# Fitting a nanobody to a helical face of a GmrSD domain protein

Leucine, methionine and aromatic side chains offer a binder surface to bury but few hydrogen-bonding groups to fix its orientation. That was the problem on this bacterial GmrSD restriction endonuclease domain-containing protein, where such residues lay among scattered polar ones on the helices and tail of the site.

Target sequence: PLTKSMITWWAYNFKEQGLMSLETTIEIEHIYAKNRFDKEHSLSSREKVESLGNKAILEKRINIRASDYRFEDKKKYYNGYDTKRGHKDGTKVNELISIAAKQNDFNESDILARYNQIINSLVDFLRDNELLR

Starting nanobody (VHH): EVQLVESGGGLVQPGGSLRLSCAASGSISSFNYMAWYRQAPGKGRELVAGILILDVEIYADSVKGRFTISRDNAKNTLYLQMNSLRPEDTAVYYCAFIQLGISRFNFNVYWGQGTLVTVSS

Structure prediction before any mutation:
Amino acid sequence: PLTKSMITWWAYNFKEQGLMSLETTIEIEHIYAKNRFDKEHSLSSREKVESLGNKAILEKRINIRASDYRFEDKKKYYNGYDTKRGHKDGTKVNELISIAAKQNDFNESDILARYNQIINSLVDFLRDNELLR
Amino acid sequence: EVQLVESGGGLVQPGGSLRLSCAASGSISSFNYMAWYRQAPGKGRELVAGILILDVEIYADSVKGRFTISRDNAKNTLYLQMNSLRPEDTAVYYCAFIQLGISRFNFNVYWGQGTLVTVSS
Repeated sequence: PLTKSMITWWAYNFKEQGLMSLETTIEIEHIYAKNRFDKEHSLSSREKVESLGNKAILEKRINIRASDYRFEDKKKYYNGYDTKRGHKDGTKVNELISIAAKQNDFNESDILARYNQIINSLVDFLRDNELLR
Repeated sequence: EVQLVESGGGLVQPGGSLRLSCAASGSISSFNYMAWYRQAPGKGRELVAGILILDVEIYADSVKGRFTISRDNAKNTLYLQMNSLRPEDTAVYYCAFIQLGISRFNFNVYWGQGTLVTVSS
């Protein structure tokens, strides 16, 4: 519950994030997939898979489509894509769209940087509200 | 809505120890930040120690190495172990629990009513 609360807070504090529909079911997305770690071992430890730096909110429908793929394949589902039978919409989570636009992969250094960004943002929030002095 | 009650304050000699408790009327497992503050007579309220999510601990420089913050989710209680107490630690100690909302402008802070700690020979 704290994990989902924290990543929800982070998502809505990212630039111009709109409120998502009440009808939308939100899940926890592992940006670096759990299955990828099991196959590749390209993170220094399993704990990194469960870091806040690797978790985001994502619409359940898109979370299912993105599955346990590598990040380079997940980008399609985050961005949305056309099929012969119609268009499949991407996520409304602005941070994920931004990450997908800027990079081909999402690895340990990205997890660590994002974790630090989230924690620093919480610290700045507490400081701005006079809760750290 | 959560109600917080501090206990464990009292009179103690310099060098002594006290353990403060902050008992919550409901589950504490959903709070993003839980902290102890203190206010000495004629001074502003100041942070003593806090626990961020994932048990990241923060301490004021003046208490590092002497005070330890901890929590027990089963008892819905936050603790402050205070060792090597000094006269300048004399203050009313308050606990506070912060629950974040979906934006940085939508959050709740719950405060206890305080417990007095007096360090004096």

All structures and outcomes here were predicted by models, and none was checked by experiment. Numbering runs sequentially along each chain rather than by an antibody scheme. Each mutant was made from the current lead, initially the starting nanobody, and residues belong to the binder unless marked as the target's.

## CDR1 and CDR3 across the target's terminal helices

In Phe31Val/Tyr33His/Arg104Asn, the original Phe31 had grazed target Leu2, while Tyr33 had rested on target Leu126 and hydrogen-bonded to the backbone of target Leu131. Arg104 had bonded to target Asn13 and lain against target Phe125. Predicted affinity fell sharply. No reliable binding arrangement emerged, perhaps because three side chains shrank at once.

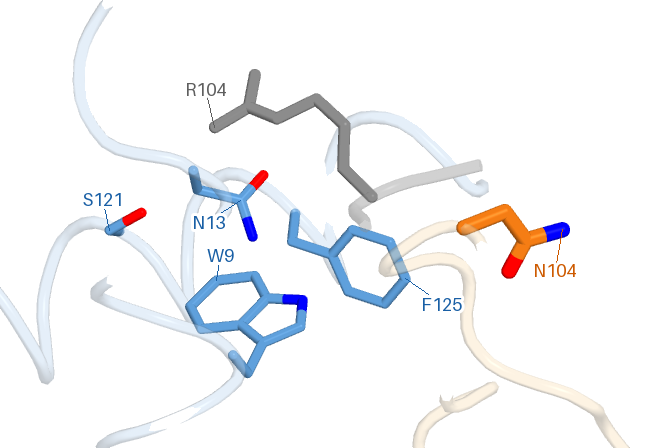
Arg104Asn laid onto the earlier pose, with the old side chain gray, the new one orange, and target Trp9, Asn13 and Phe125 blue. Throughout, dashed lines are the polar contacts of just the one model drawn; the text counts only contacts that most of the models share.

Asn32Pro/Ile58Gly/Ser103Gln/Arg104Tyr replaced the hydrogen-bond partners of target Ser5 (Asn32) and Asn13 (Arg104), plus residues that skimmed target Leu132 (Ile58) and Trp9 (Ser103). The predicted loss was large. The nanobody could not be placed with confidence; proline and glycine may have disturbed its backbone.

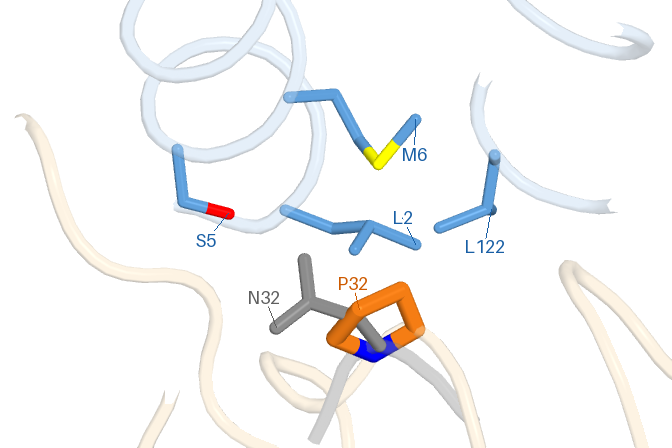
Asn32Pro beside target Leu2, Ser5, Met6 and Leu122.

Before Leu54Tyr/Leu100Ser/Ser103Leu, Leu54 in CDR2 had touched target Leu52, Leu100 in CDR3 had nestled among target Met6, Trp9 and Phe125, and Ser103 had been peripheral. The mutant underperformed in silico. Tyr54 kept the old contact, but Ser100 only brushed target Ser5 and Leu103 found no stable partner. The binder shifted and lost its hydrogen bonds to target Leu131, plausibly because serine could not fill the leucine's hydrophobic space.

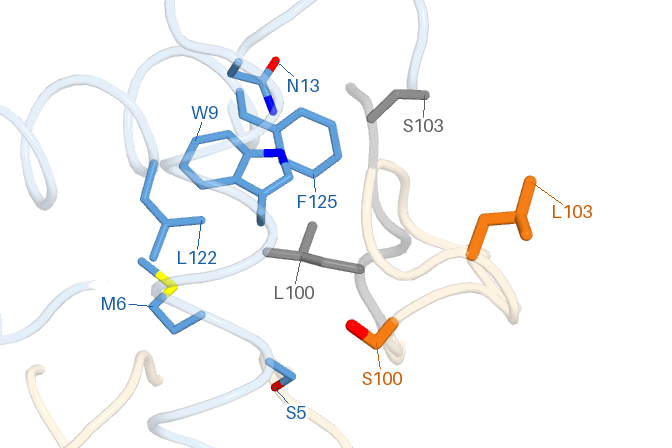
Leu100Ser/Ser103Leu with target Ser5, Met6, Trp9 and Phe125.

Gly101Leu/Phe107Val changed a glycine at the edge of target Trp9 and a ring lying on target Phe125 and Asn129. Predicted affinity decreased. Leu101 added little, Val107 reached only target Phe125, and Arg104 lost its hold on target Asn13 and Phe125. Valine may have been too short here.

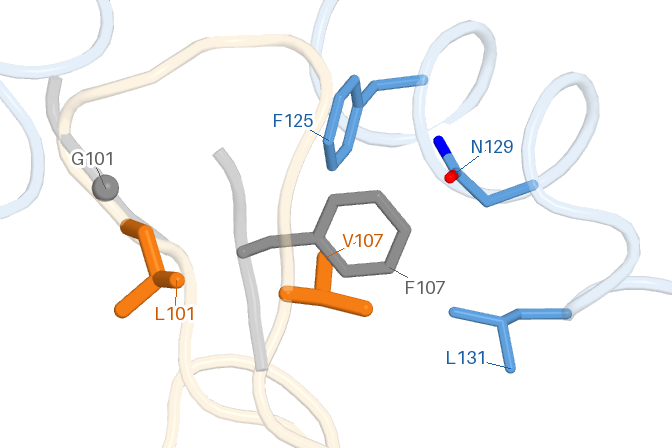
Gly101Leu/Phe107Val with target Phe125, Asn129 and Leu131.

Ser29Tyr/Tyr33Gly/Leu54Met/Ser103Gly altered the tyrosine on target Leu126 and Leu131, the leucine on target Leu52, and serines lightly touching target Leu2 (Ser29) and Trp9 (Ser103). It was predicted to weaken binding greatly. No dependable complex resulted. Stripping the side chain from position 33 was a plausible but unisolated cause.

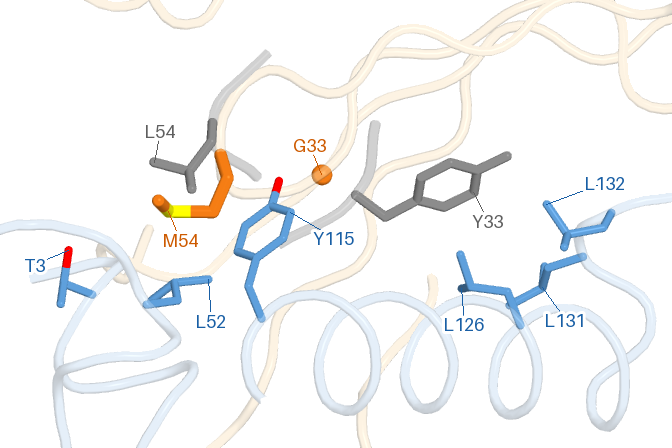
Tyr33Gly/Leu54Met laid onto the earlier pose, with target Leu52, Tyr115, Leu126 and Leu131.

In Ser29Thr/Ile102Val, the serine had skirted target Leu2 and the isoleucine had leaned on target Tyr12. Predicted affinity rose, and this mutant became the current lead. Thr29 stayed marginal while Val102 settled on target Thr8. In CDR2, Ile53 traded target Leu2 for Tyr115, and Leu54 traded target Leu52 for Leu2, so the benefit may have come from wider repacking.

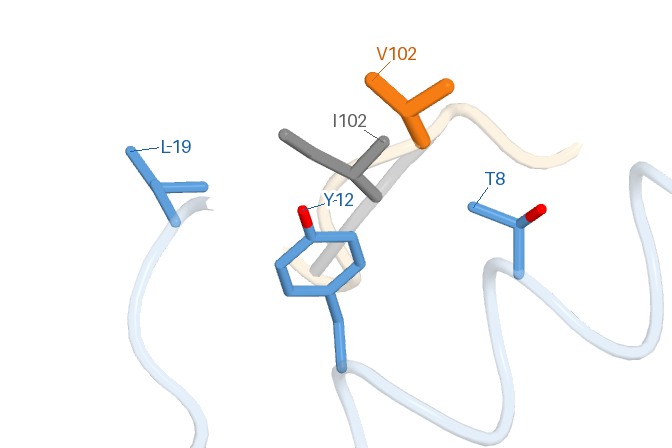
Ile102Val near target Thr8, Tyr12 and Leu19.

Tyr33Trp/Arg104Asp/Phe107Asn replaced Tyr33 at target Leu126 and Leu131, Arg104 at target Asn13, and Phe107 at target Phe125 and Asn129. A large predicted loss followed. Trp33 covered target Leu126 and Leu132, and Asp104 hydrogen-bonded to target Tyr12, but Asn107 scarcely reached the surface. The new contacts apparently did not repay the lost nonpolar cover over target Phe125.

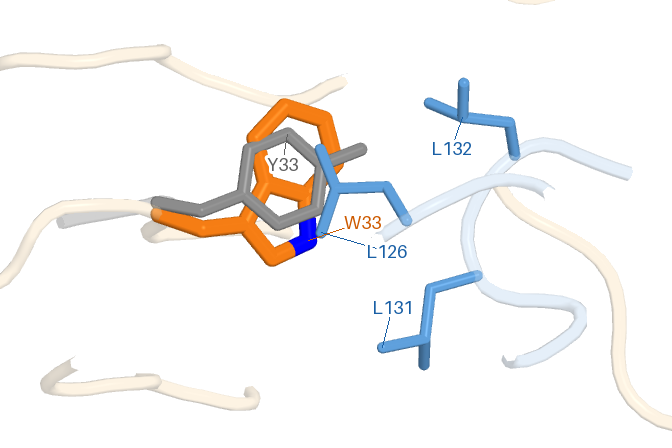
Tyr33Trp against target Leu126, Leu131 and Leu132.

## CDR2 and CDR1 around target Leu2, Met6 and Leu122

Leu52Phe/Ile53Trp/Val102Gln/Arg104Tyr enlarged binder Leu52, which had met target Leu122 and Leu126, and Ile53, which had met target Met6, Tyr115 and Ile119. Val102 and Arg104 had touched target Thr8 and Asn13, respectively. Predicted affinity decreased steeply. The model found no convincing placement, possibly because two aromatic rings overcrowded CDR2.

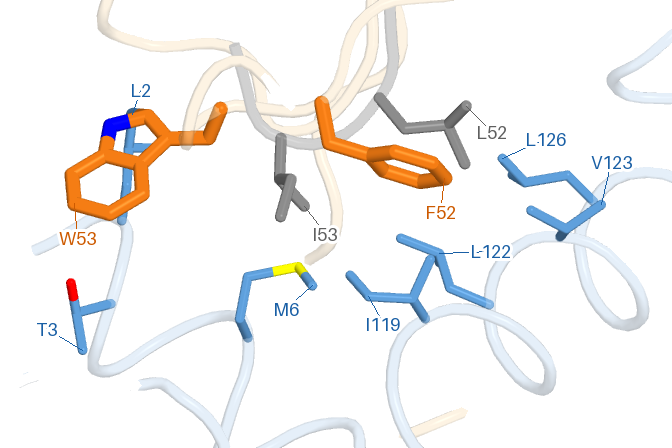
Leu52Phe/Ile53Trp with target Met6, Ile119, Leu122 and Leu126.

Ile53Val/Val102Thr shortened that same isoleucine and put a hydroxyl on the residue facing target Thr8. This mutant underperformed badly in silico. Thr102 kept its partner, but Val53 met target Leu2 and Met6 without reaching Tyr115 or Ile119, and Tyr33 lost its hydrogen bond. Isoleucine's extra carbon may have helped bridge the helices.

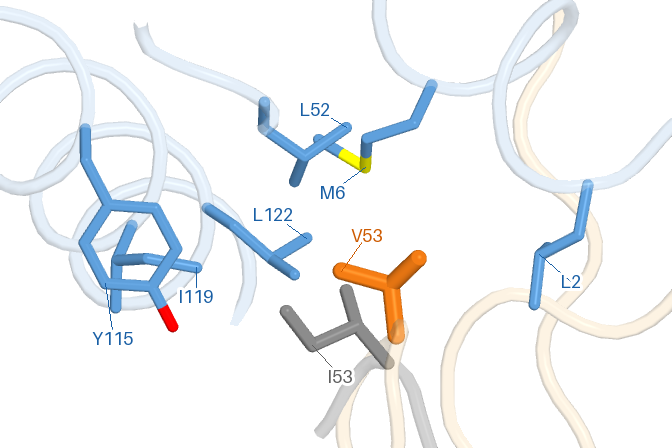
Ile53Val among target Leu2, Met6, Tyr115 and Ile119.

Ser30Tyr/Phe31Met involved two CDR1 residues with only glancing contact to target Leu2. Predicted affinity fell far below that of the current lead. No trustworthy pose was obtained, which such faint contacts did not explain; Phe31 might have supported the loop's shape.

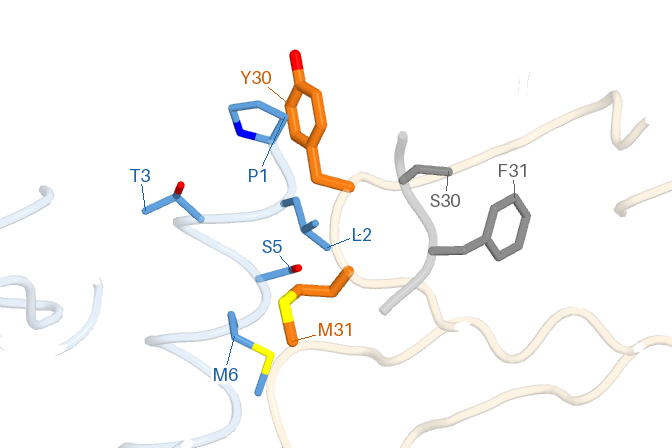
Ser30Tyr/Phe31Met laid onto the earlier pose, near target Pro1, Leu2 and Ser5.

Asn32Val/Tyr33Leu/Val102Ile changed an asparagine by then lying on target Leu2 and Met6, the tyrosine at target Leu126 and Leu131, and the valine on target Thr8. The result was a predicted gain, and all three were carried forward. Val32 met target Met6 and Leu122, Leu33 met target Leu126 and Leu132, and Ile102 stayed on target Thr8. Val109 also reached target Leu131. Better hydrophobic matching probably outweighed the hydrogen bonds lost from Tyr33 and framework Leu47.

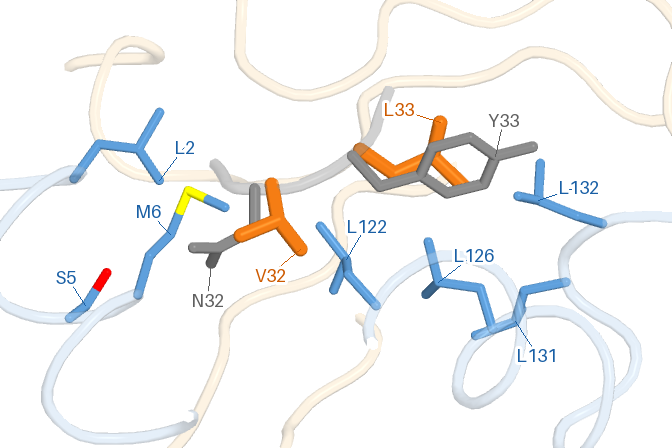
Asn32Val/Tyr33Leu with target Met6, Leu122, Leu126 and Leu132.

## The aromatic residues: target Trp9, Tyr115 and Phe125

For Leu100Met/Ile102Val/Arg104Lys, Leu100 had been surrounded by target Met6, Trp9, Leu122 and Phe125, Ile102 had touched target Thr8, and Arg104 had grazed target Tyr12 and Asn13. The set was predicted to weaken binding severely. Met100 retained only the two aromatic partners, Val102 had no steady one, and Lys104 made faint contacts. Since valine at 102 had served in an earlier lead, suspicion fell more on the loss of leucine's branched shape.

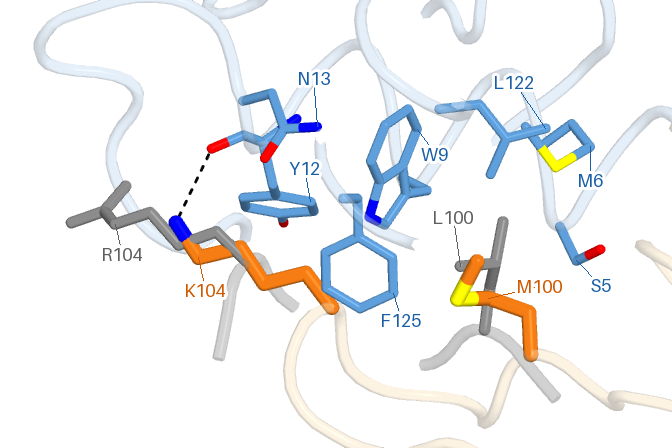
Leu100Met/Arg104Lys with target Met6, Trp9, Asn13 and Phe125.

In Leu54Asp/Val56Ile/Ile102Val/Phe107Leu, Leu54 had contacted target Leu2, Val56 nothing consistently, Ile102 target Thr8, and Phe107 target Phe125, Asn129 and Leu131. Predicted affinity increased, making this the current lead. Asp54 hydrogen-bonded to target Tyr115, Ile56 reached target Ile119, and Leu107 lay across target Phe125, Leu126 and Asn129, while Val102 lacked a stable contact. The broader CDR2 footprint, with a carboxylate suited to tyrosine's hydroxyl, may have helped, though no substitution was tested alone.

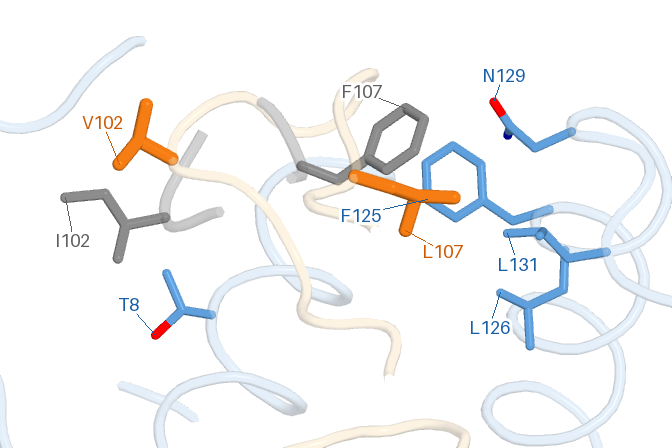
Ile102Val/Phe107Leu with target Thr8, Phe125, Leu126 and Asn129.

Ile58Leu/Ile98Val/Leu100Thr altered Ile58 on target Leu132, Ile98 on target Leu131, and Leu100 on target Met6, Trp9 and Phe125. It brought a heavy predicted loss. The binder slid, leaving Leu58 on target Ile119, Val98 on target Leu126 and Thr100 on target Ser5, and framework Tyr37 lost its hydrogen bond to target Leu131. As with serine, a small polar residue at 100 accompanied a shifted pose, suggesting that leucine held the register.

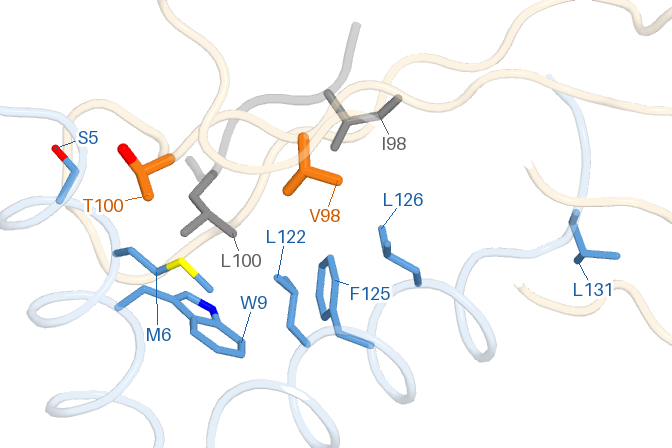
Ile98Val/Leu100Thr with target Ser5, Trp9, Phe125, Leu126 and Leu131.

Gly101Ile/Phe105Asn/Asn106Ala changed a glycine with no lasting contact and two residues on the fringe of target Phe125. It outperformed the current lead in silico and was kept. Asn105 hydrogen-bonded to target Trp9 and Val102 engaged target Ser5, Thr8 and Trp9, although Val32 and Leu100 let go of target Met6. Ile101 and Ala106 gained no contacts, so the improvement may have reflected the new bond, a reshaped CDR3, or both.

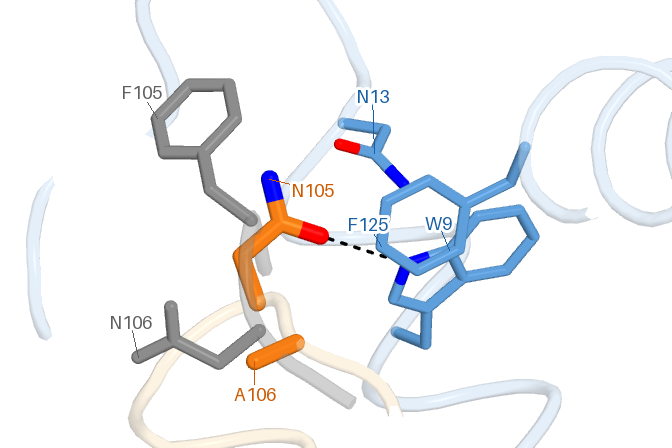
Phe105Asn/Asn106Ala near target Trp9, Asn13 and Phe125.

## The interface as a whole

That mutant was the best design overall, with predicted affinity far above that of the start.

Final sequence: EVQLVESGGGLVQPGGSLRLSCAASGSITSFVLMAWYRQAPGKGRELVAGILIDDIEIYADSVKGRFTISRDNAKNTLYLQMNSLRPEDTAVYYCAFIQLIVSRNALNVYWGQGTLVTVSS

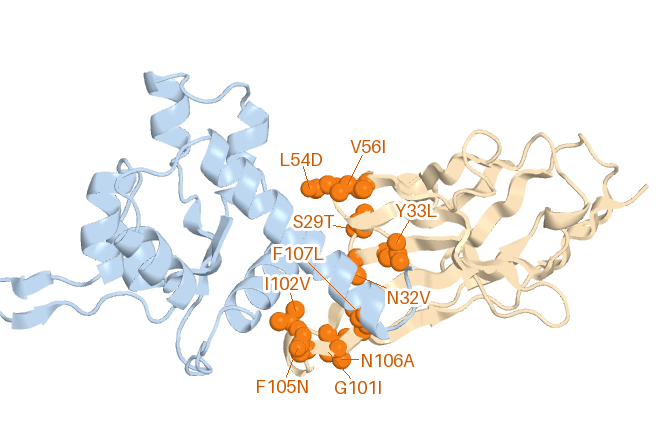
The final complex, with the target pale blue, the binder pale orange, and side chains that differ from the start as orange spheres.

The predictions favored a core of branched aliphatic side chains: Leu100 against target Trp9 and Phe125, Ile53 between target Met6 and Ile119, and Val32, Leu33, Leu52, Ile56 and Leu107 along the target helix spanning Ile119 to Asn129. Ile58, Ile98 and Val109 covered the leucines of the target's tail, and Val102 fitted beside target Thr8. Polar groups were favored where they had specific partners: Tyr37 with the backbone of target Leu131, Asp54 with target Tyr115, and Asn105 with target Trp9.

Because substitutions always came in groups, the cautions remained inferences. The predictions disfavored mutants that replaced Leu100, Phe31 or Arg104, shortened Ile53, crowded positions 52 and 53 with aromatic rings, put valine or asparagine at 107, or introduced proline at 32 or glycine at 33.